# Side-chain replacements in a minibinder against 5-hydroxyisourate hydrolase

The starting design was a helical minibinder of 94 residues, modelled against 5-hydroxyisourate hydrolase from Acetobacteraceae.

Target sequence: MEMKRRHFLSGIGGSLIVPAANAAEPVARNKVNSYKVTLSTHILDMVSGKPAPNVKVNLYQETTLLFEGQTNQDGRCVILPRHQEKLAAGYYQLAFYVVEYFKRQHYAVTDPAFLNIVRIDFGIAENPASDHYHVPLLLSPYGFSTYKGS

Starting design: FRELQNFVEEVQREVGVPPQAAQSVQDMFNHFFPAVAAARSSQEVRDAADRAVRLLKYLFPDQMTPELTRRLRRKINRFMQDNPELIRAWAASQ

Folding the sequences together gives this model.
Amino acid sequence: MEMKRRHFLSGIGGSLIVPAANAAEPVARNKVNSYKVTLSTHILDMVSGKPAPNVKVNLYQETTLLFEGQTNQDGRCVILPRHQEKLAAGYYQLAFYVVEYFKRQHYAVTDPAFLNIVRIDFGIAENPASDHYHVPLLLSPYGFSTYKGS
Amino acid sequence: FRELQNFVEEVQREVGVPPQAAQSVQDMFNHFFPAVAAARSSQEVRDAADRAVRLLKYLFPDQMTPELTRRLRRKINRFMQDNPELIRAWAASQ
């Protein structure tokens, strides 16, 4: 279970199969395997025991920025690339810009901070068992944990 | 340190933590045990237990009914209050 490591997900760089931008022609294929899932995250601050609001969250496919947003007051972000498009199977990266949040909380951080940007490389499966992926982030200035939620 | 692991596994069983989240819940408790080890009062231990329960509620809102939440708050707090030397020894070994 490589995506469920205790501390940090290794960056699993792989060939992305089909960028969402290239799905223009496959109407019949879209009914079978294209644009299958939505994505969300929930950031929970282990120091305070509370959600982490207003944390910048970006979604990338390779180097392409697909979504830029931030967590709400409940620490949640629904990722809606191109205004509510579903994501196709492939490899993606979430980027959580955490150091500004730590400073707003007045947490003691070093310079440079131990965690600046938390990046989670993950895959969306062909024919996934669910039409929604959820990626919680348990966060502190000294470490983080994540898993595939529901 | 098997007793600490057994306790966290018991909490996970009571919540119904799915296997893919089990390590992250363990990591969460491992974050709180040093705070308990350093606690200077019963209130600081209670605060750590409260944080653990709040995070469980945020992670598993449908499973954490009001009744389970109250029971786990008492159970976690009691365990943390009753085992300071075990928790300090674990924290020192990290």

The binder met the target through its second and third helices. On helix 2, A21, S24 and D27 lay along target residues S145 to Y147, and H31 rested against target M46. On helix 3, R51 and R54 faced target S48 and G49, while L55, Y58 and L59 gathered around target L44.

All structures and binding outcomes described here were computational estimates, and none was measured. Each trial made one replacement in the parent sequence, meaning the best design up to that point.

## 1. L to Y at position 59

Binder L59, on helix 3, lay against target L44, L138 and Y147. With tyrosine in its place, computed binding went down sharply, and the replacement was discarded. The variant could not be placed reliably on the target. A larger ring with a polar tip probably fitted poorly into this hydrophobic patch.

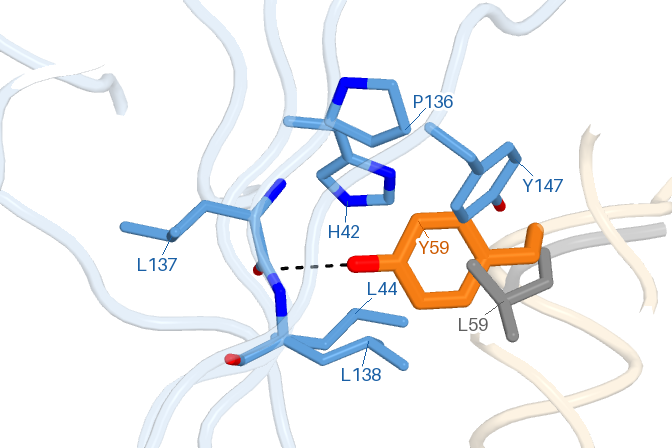
L to Y at position 59, with the old side chain in gray, the new one in orange, and target residues including L44, L138 and Y147 in blue. Here and below, any dashes link polar atoms that lie close in one sampled model; the discussion ignores those that don't recur across predictions.

## 2. D to H at position 27

On helix 2, binder D27 touched target S145 and formed a hydrogen bond with it. Histidine here was predicted to impair binding, so aspartate stayed. H27 kept the bond and reached target M46 and F144, while binder Q20 gained contact with target Y147. These added contacts did not explain the decline, which may have reflected the greater bulk.

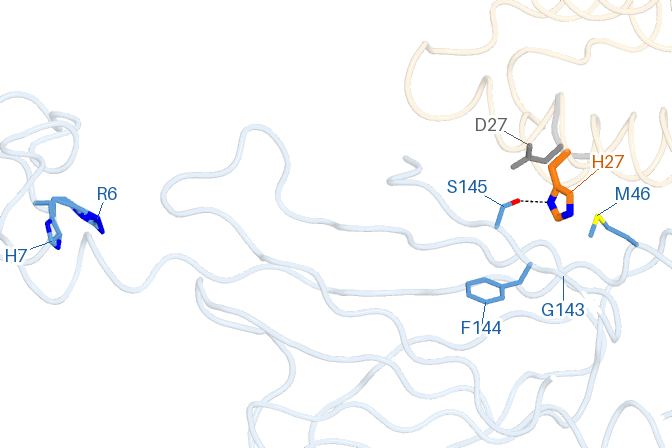
D to H at position 27, beside target M46, F144 and S145.

## 3. F to N at position 60

Asparagine replaced F60, a binder loop residue that only grazed target Y147. The variant scored below the parent sequence and was dropped. N60 made no consistent target contact, and neighbouring L59 lost its contact with target L138. The phenylalanine may therefore have helped hold L59 in position.

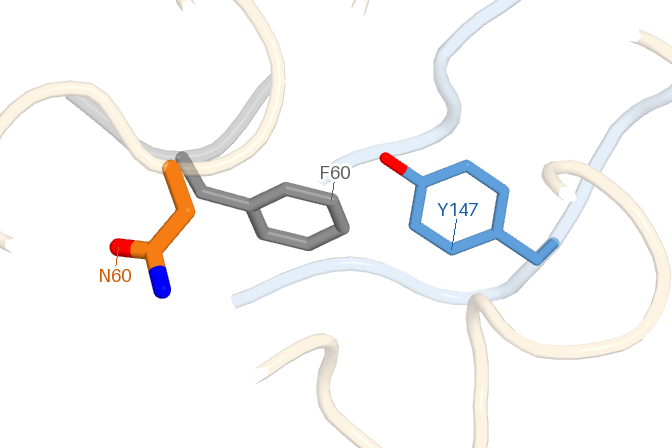
F to N at position 60, with target Y147.

## 4. R to E at position 51

Binder R51, on helix 3, rested against target S48 and G49, and glutamate reversed its charge. Predicted affinity fell steeply, and arginine was retained. No dependable bound arrangement emerged. One possible reason was that a carboxylate would be poorly tolerated near the backbone carbonyls of this target turn.

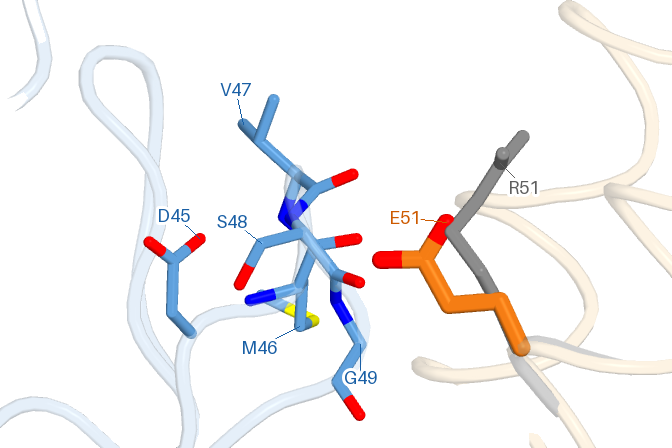
R to E at position 51, with the variant overlaid on the parent pose near target D45 to G49.

## 5. R to H at position 51

Histidine was next tried in place of the same arginine, opposite target S48 and G49. This variant was predicted to bind worse and was set aside. H51 reached G49 but no longer S48. Together, the two replacements suggested that length and positive charge both mattered, with a mostly neutral ring costing less than an acid.

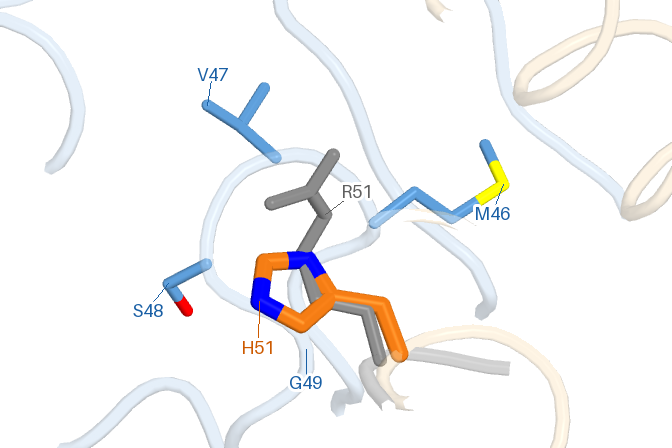
R to H at position 51, next to target M46, V47, S48 and G49.

## 6. M to V at position 28

Binder M28, on helix 2, made only a glancing contact with target M46. Valine scored far below the parent sequence and was not kept. The model gave no trustworthy placement. Being short, branched at the beta carbon and less suited to helices, valine may have disturbed the packing that supported the binding face.

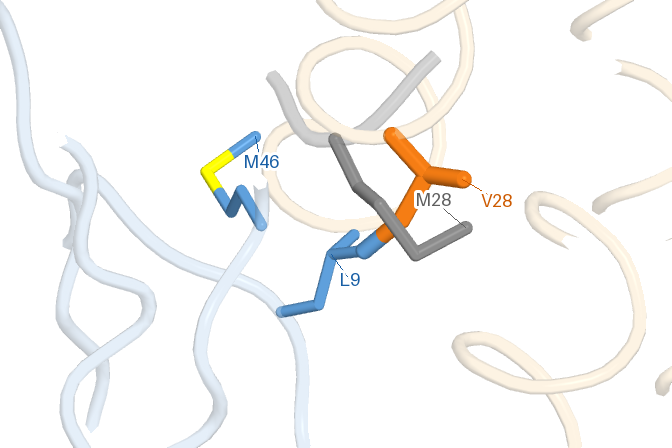
M to V at position 28, with target L9 and M46.

## 7. M to Q at position 28

Glutamine, unbranched and similar in length to methionine, was placed at the same site on the edge of target M46. Computed binding went down by a large margin, and methionine remained. The bound geometry was again uncertain. Taken with valine, this implied a need for both reach and hydrophobic character.

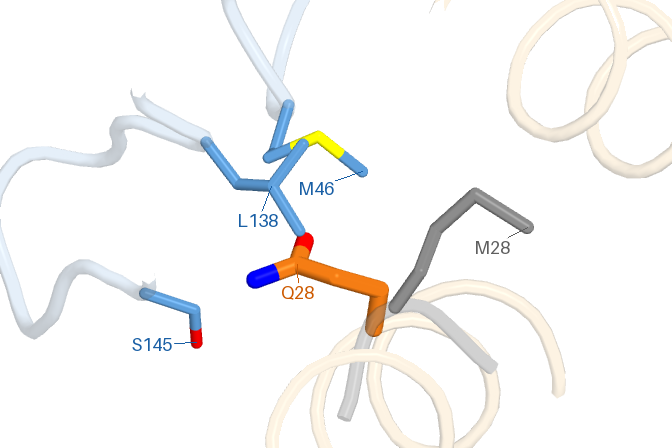
M to Q at position 28, near target M46, L138 and S145.

## 8. D to E at position 27

Glutamate lengthened binder D27, the hydrogen-bonding partner of target S145, without altering its charge. Predicted affinity fell, leaving the parent sequence in place. E27 still bonded to S145 but no longer nestled against it. Since histidine had also impaired predicted binding, the compact size of aspartate seemed important.

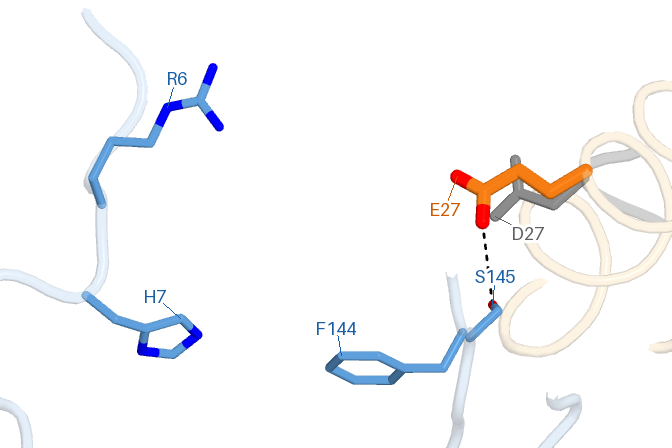
D to E at position 27, with target R6, H7, F144 and S145.

## 9. H to N at position 31

Binder H31, which leaned on target M46 from helix 2, became asparagine. Computed binding was essentially unchanged, and histidine was kept. N31 lay against M46 as well, suggesting that this contact did not require a ring.

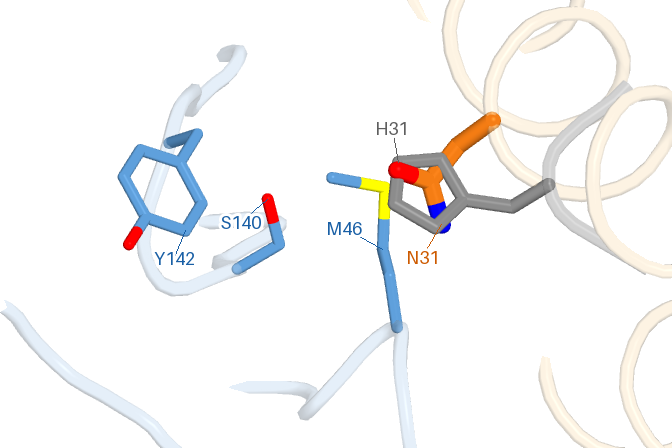
H to N at position 31, beside target M46, S140 and Y142.

## 10. L to Y at position 55

On helix 3, binder L55 contacted target L44, M46 and G49. The tyrosine variant was predicted to bind far worse and was discarded. Its position on the target could not be established. As at position 59, the aromatic ring was probably too large for a space that accommodated leucine.

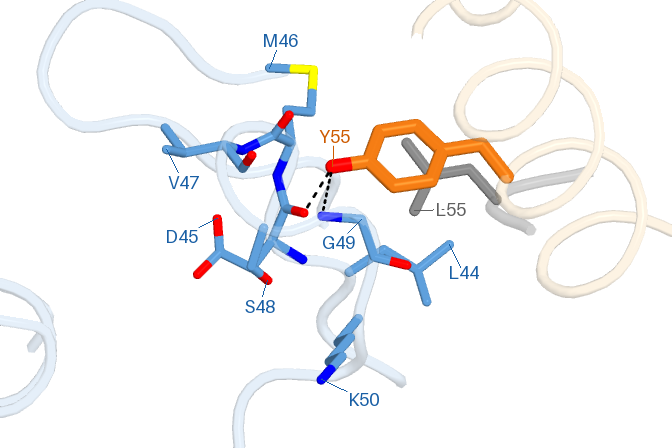
L to Y at position 55, along target residues L44 to K50.

## 11. R to K at position 54

Binder R54, on helix 3, donated hydrogen bonds to the backbone of target S48 and G49. Lysine left predicted affinity about level, and the parent sequence stood. K54 lost those bonds and merely brushed G49. The bonds may have contributed little overall, as often happens where water competes for the same groups.

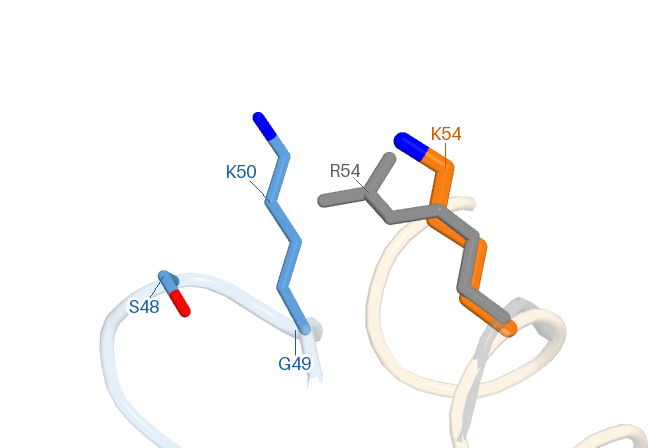
R to K at position 54, facing target S48, G49 and K50.

## 12. F to Q at position 32

Glutamine replaced binder F32, a helix 2 residue in marginal contact with target M46. Computed binding went up, and the variant became the parent sequence. Q32 formed a hydrogen bond to the backbone of M46, although binder L55 lost its contact with that residue. The amide probably helped by satisfying a polar group in the target loop, which a phenyl ring could not do.

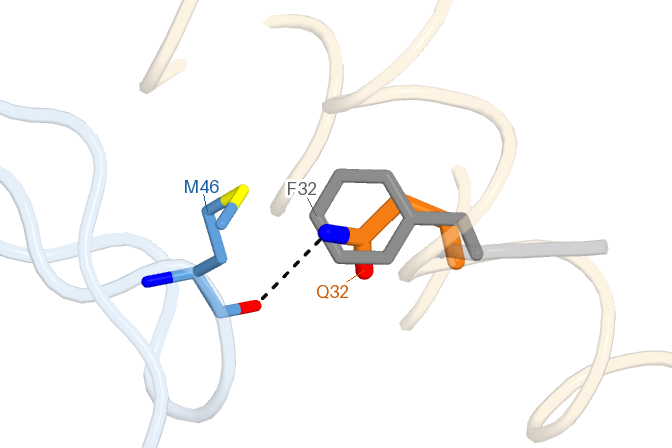
F to Q at position 32, with target M46.

## 13. M to Q at position 28

With Q32 now present, glutamine was tried again in place of binder M28, which still only skimmed target M46. The variant scored far below the new parent sequence and was dropped. It had no reliable placement, and the apparent need for a long nonpolar side chain had evidently survived the change one helical turn away.

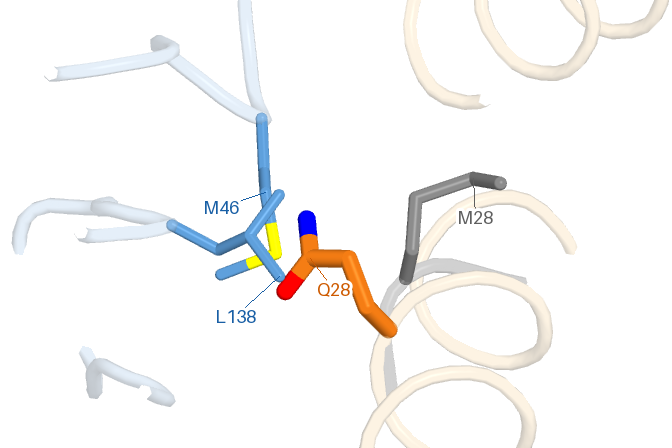
M to Q at position 28, with the variant overlaid on the parent pose near target M46 and L138.

## 14. P to R at position 34

Binder P34 lay within helix 2 and had no persistent contact with the target. Arginine was predicted to improve binding and was carried forward alongside Q32. R34 made no lasting target contact either, but binder H31 gained a hydrogen bond to the backbone of target M46. Proline lacks the amide hydrogen that a regular helix needs, so its removal may have let helix 2 settle more favourably. Any specific contribution from arginine remained unresolved.

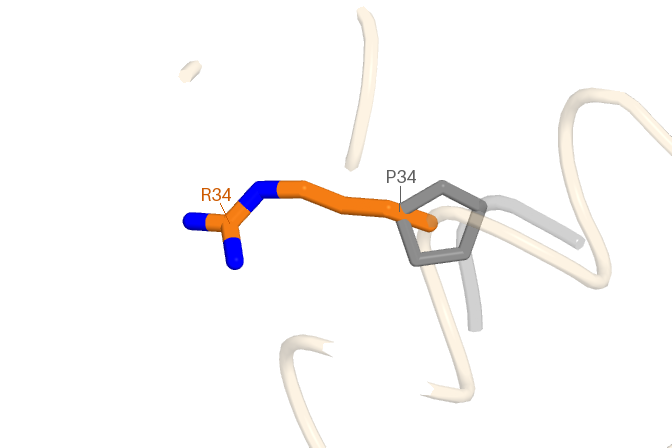
P to R at position 34, with no target residue near enough to be drawn.

## 15. S to T at position 24

Binder S24, on helix 2, hydrogen-bonded to target S145 and the backbone of T146, and lay against Y147. Threonine scored about the same as the parent sequence and was not adopted. T24 preserved these interactions and added packing against target L138 and S145. Elsewhere, binder M28 reached L138, while binder Q20 lost a hydrogen bond to the backbone of target K148. The shared hydroxyl probably did the essential work, with the other changes roughly cancelling.

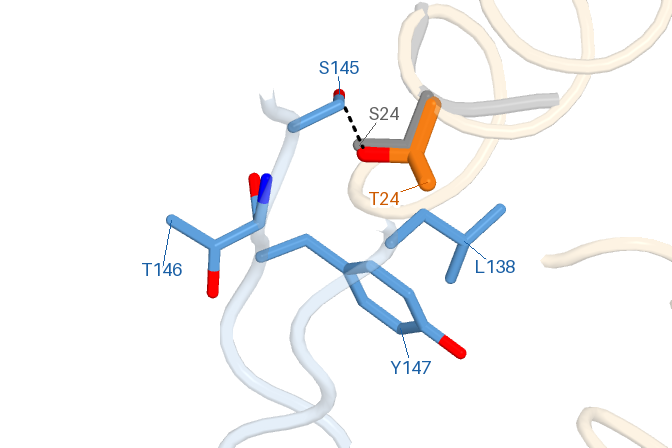
S to T at position 24, among target L138, S145, T146 and Y147.

## 16. Y to I at position 58

From helix 3, binder Y58 covered target H42, L44 and P51. Isoleucine made no appreciable difference to computed binding, so tyrosine stayed. I58 retained L44 and P51 but lost H42, suggesting that hydrophobic cover of the first two was sufficient.

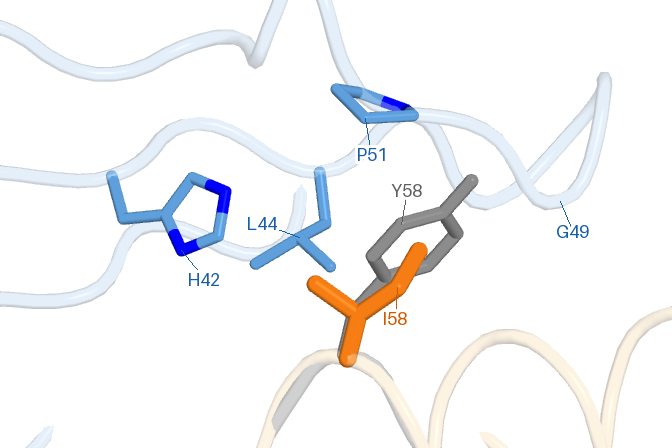
Y to I at position 58, with the parent binder overlaid on the variant pose near target H42, L44 and P51.

## 17. L to E at position 55

Glutamate replaced binder L55, which in this parent sequence touched target L44 and G49. Predicted affinity fell heavily, and leucine was retained. No well-defined complex was obtained, but burying a charge against L44 would probably have been costly. With the tyrosine result, this pointed to a site selective for both size and hydrophobicity.

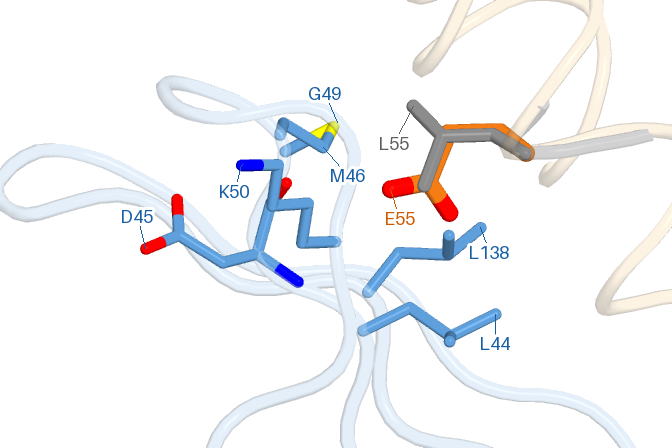
L to E at position 55, with the variant overlaid on the parent pose near target L44, D45, M46 and G49.

## The final design and what the target favoured

The best design carried F to Q at position 32 and P to R at position 34. It was predicted to bind far better than the starting design, and its interface was modelled with confidence.

Final design: FRELQNFVEEVQREVGVPPQAAQSVQDMFNHQFRAVAAARSSQEVRDAADRAVRLLKYLFPDQMTPELTRRLRRKINRFMQDNPELIRAWAASQ

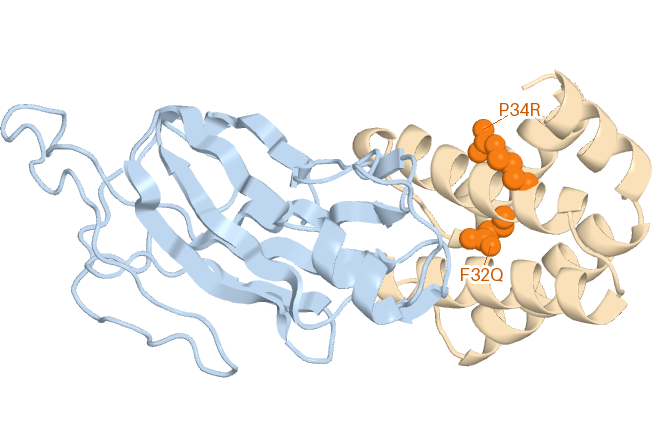
The whole final complex, with the target in pale blue, the binder in pale orange, and the side chains that differ from the start as orange spheres.

The predictions favoured a closely fitted hydrophobic centre over target L44, M46, L138 and Y147. On the binder, this meant leucine at positions 55 and 59, methionine at 28 and a probably supporting phenylalanine at 60, while position 58 accepted tyrosine or isoleucine.

Around that centre, they favoured polar side chains matched to target S145 and the nearby loops: a small hydroxyl residue at binder position 24, aspartate at 27, glutamine at 32 and arginine at 51. Position 54 tolerated lysine, and position 31 tolerated asparagine, although this was tested before H31 gained its backbone bond. The choices to avoid, on these predictions, were tyrosine at 55 or 59, an acid at 51 or 55, a short or polar residue at 28, a larger one at 27, and proline within helix 2 at position 34.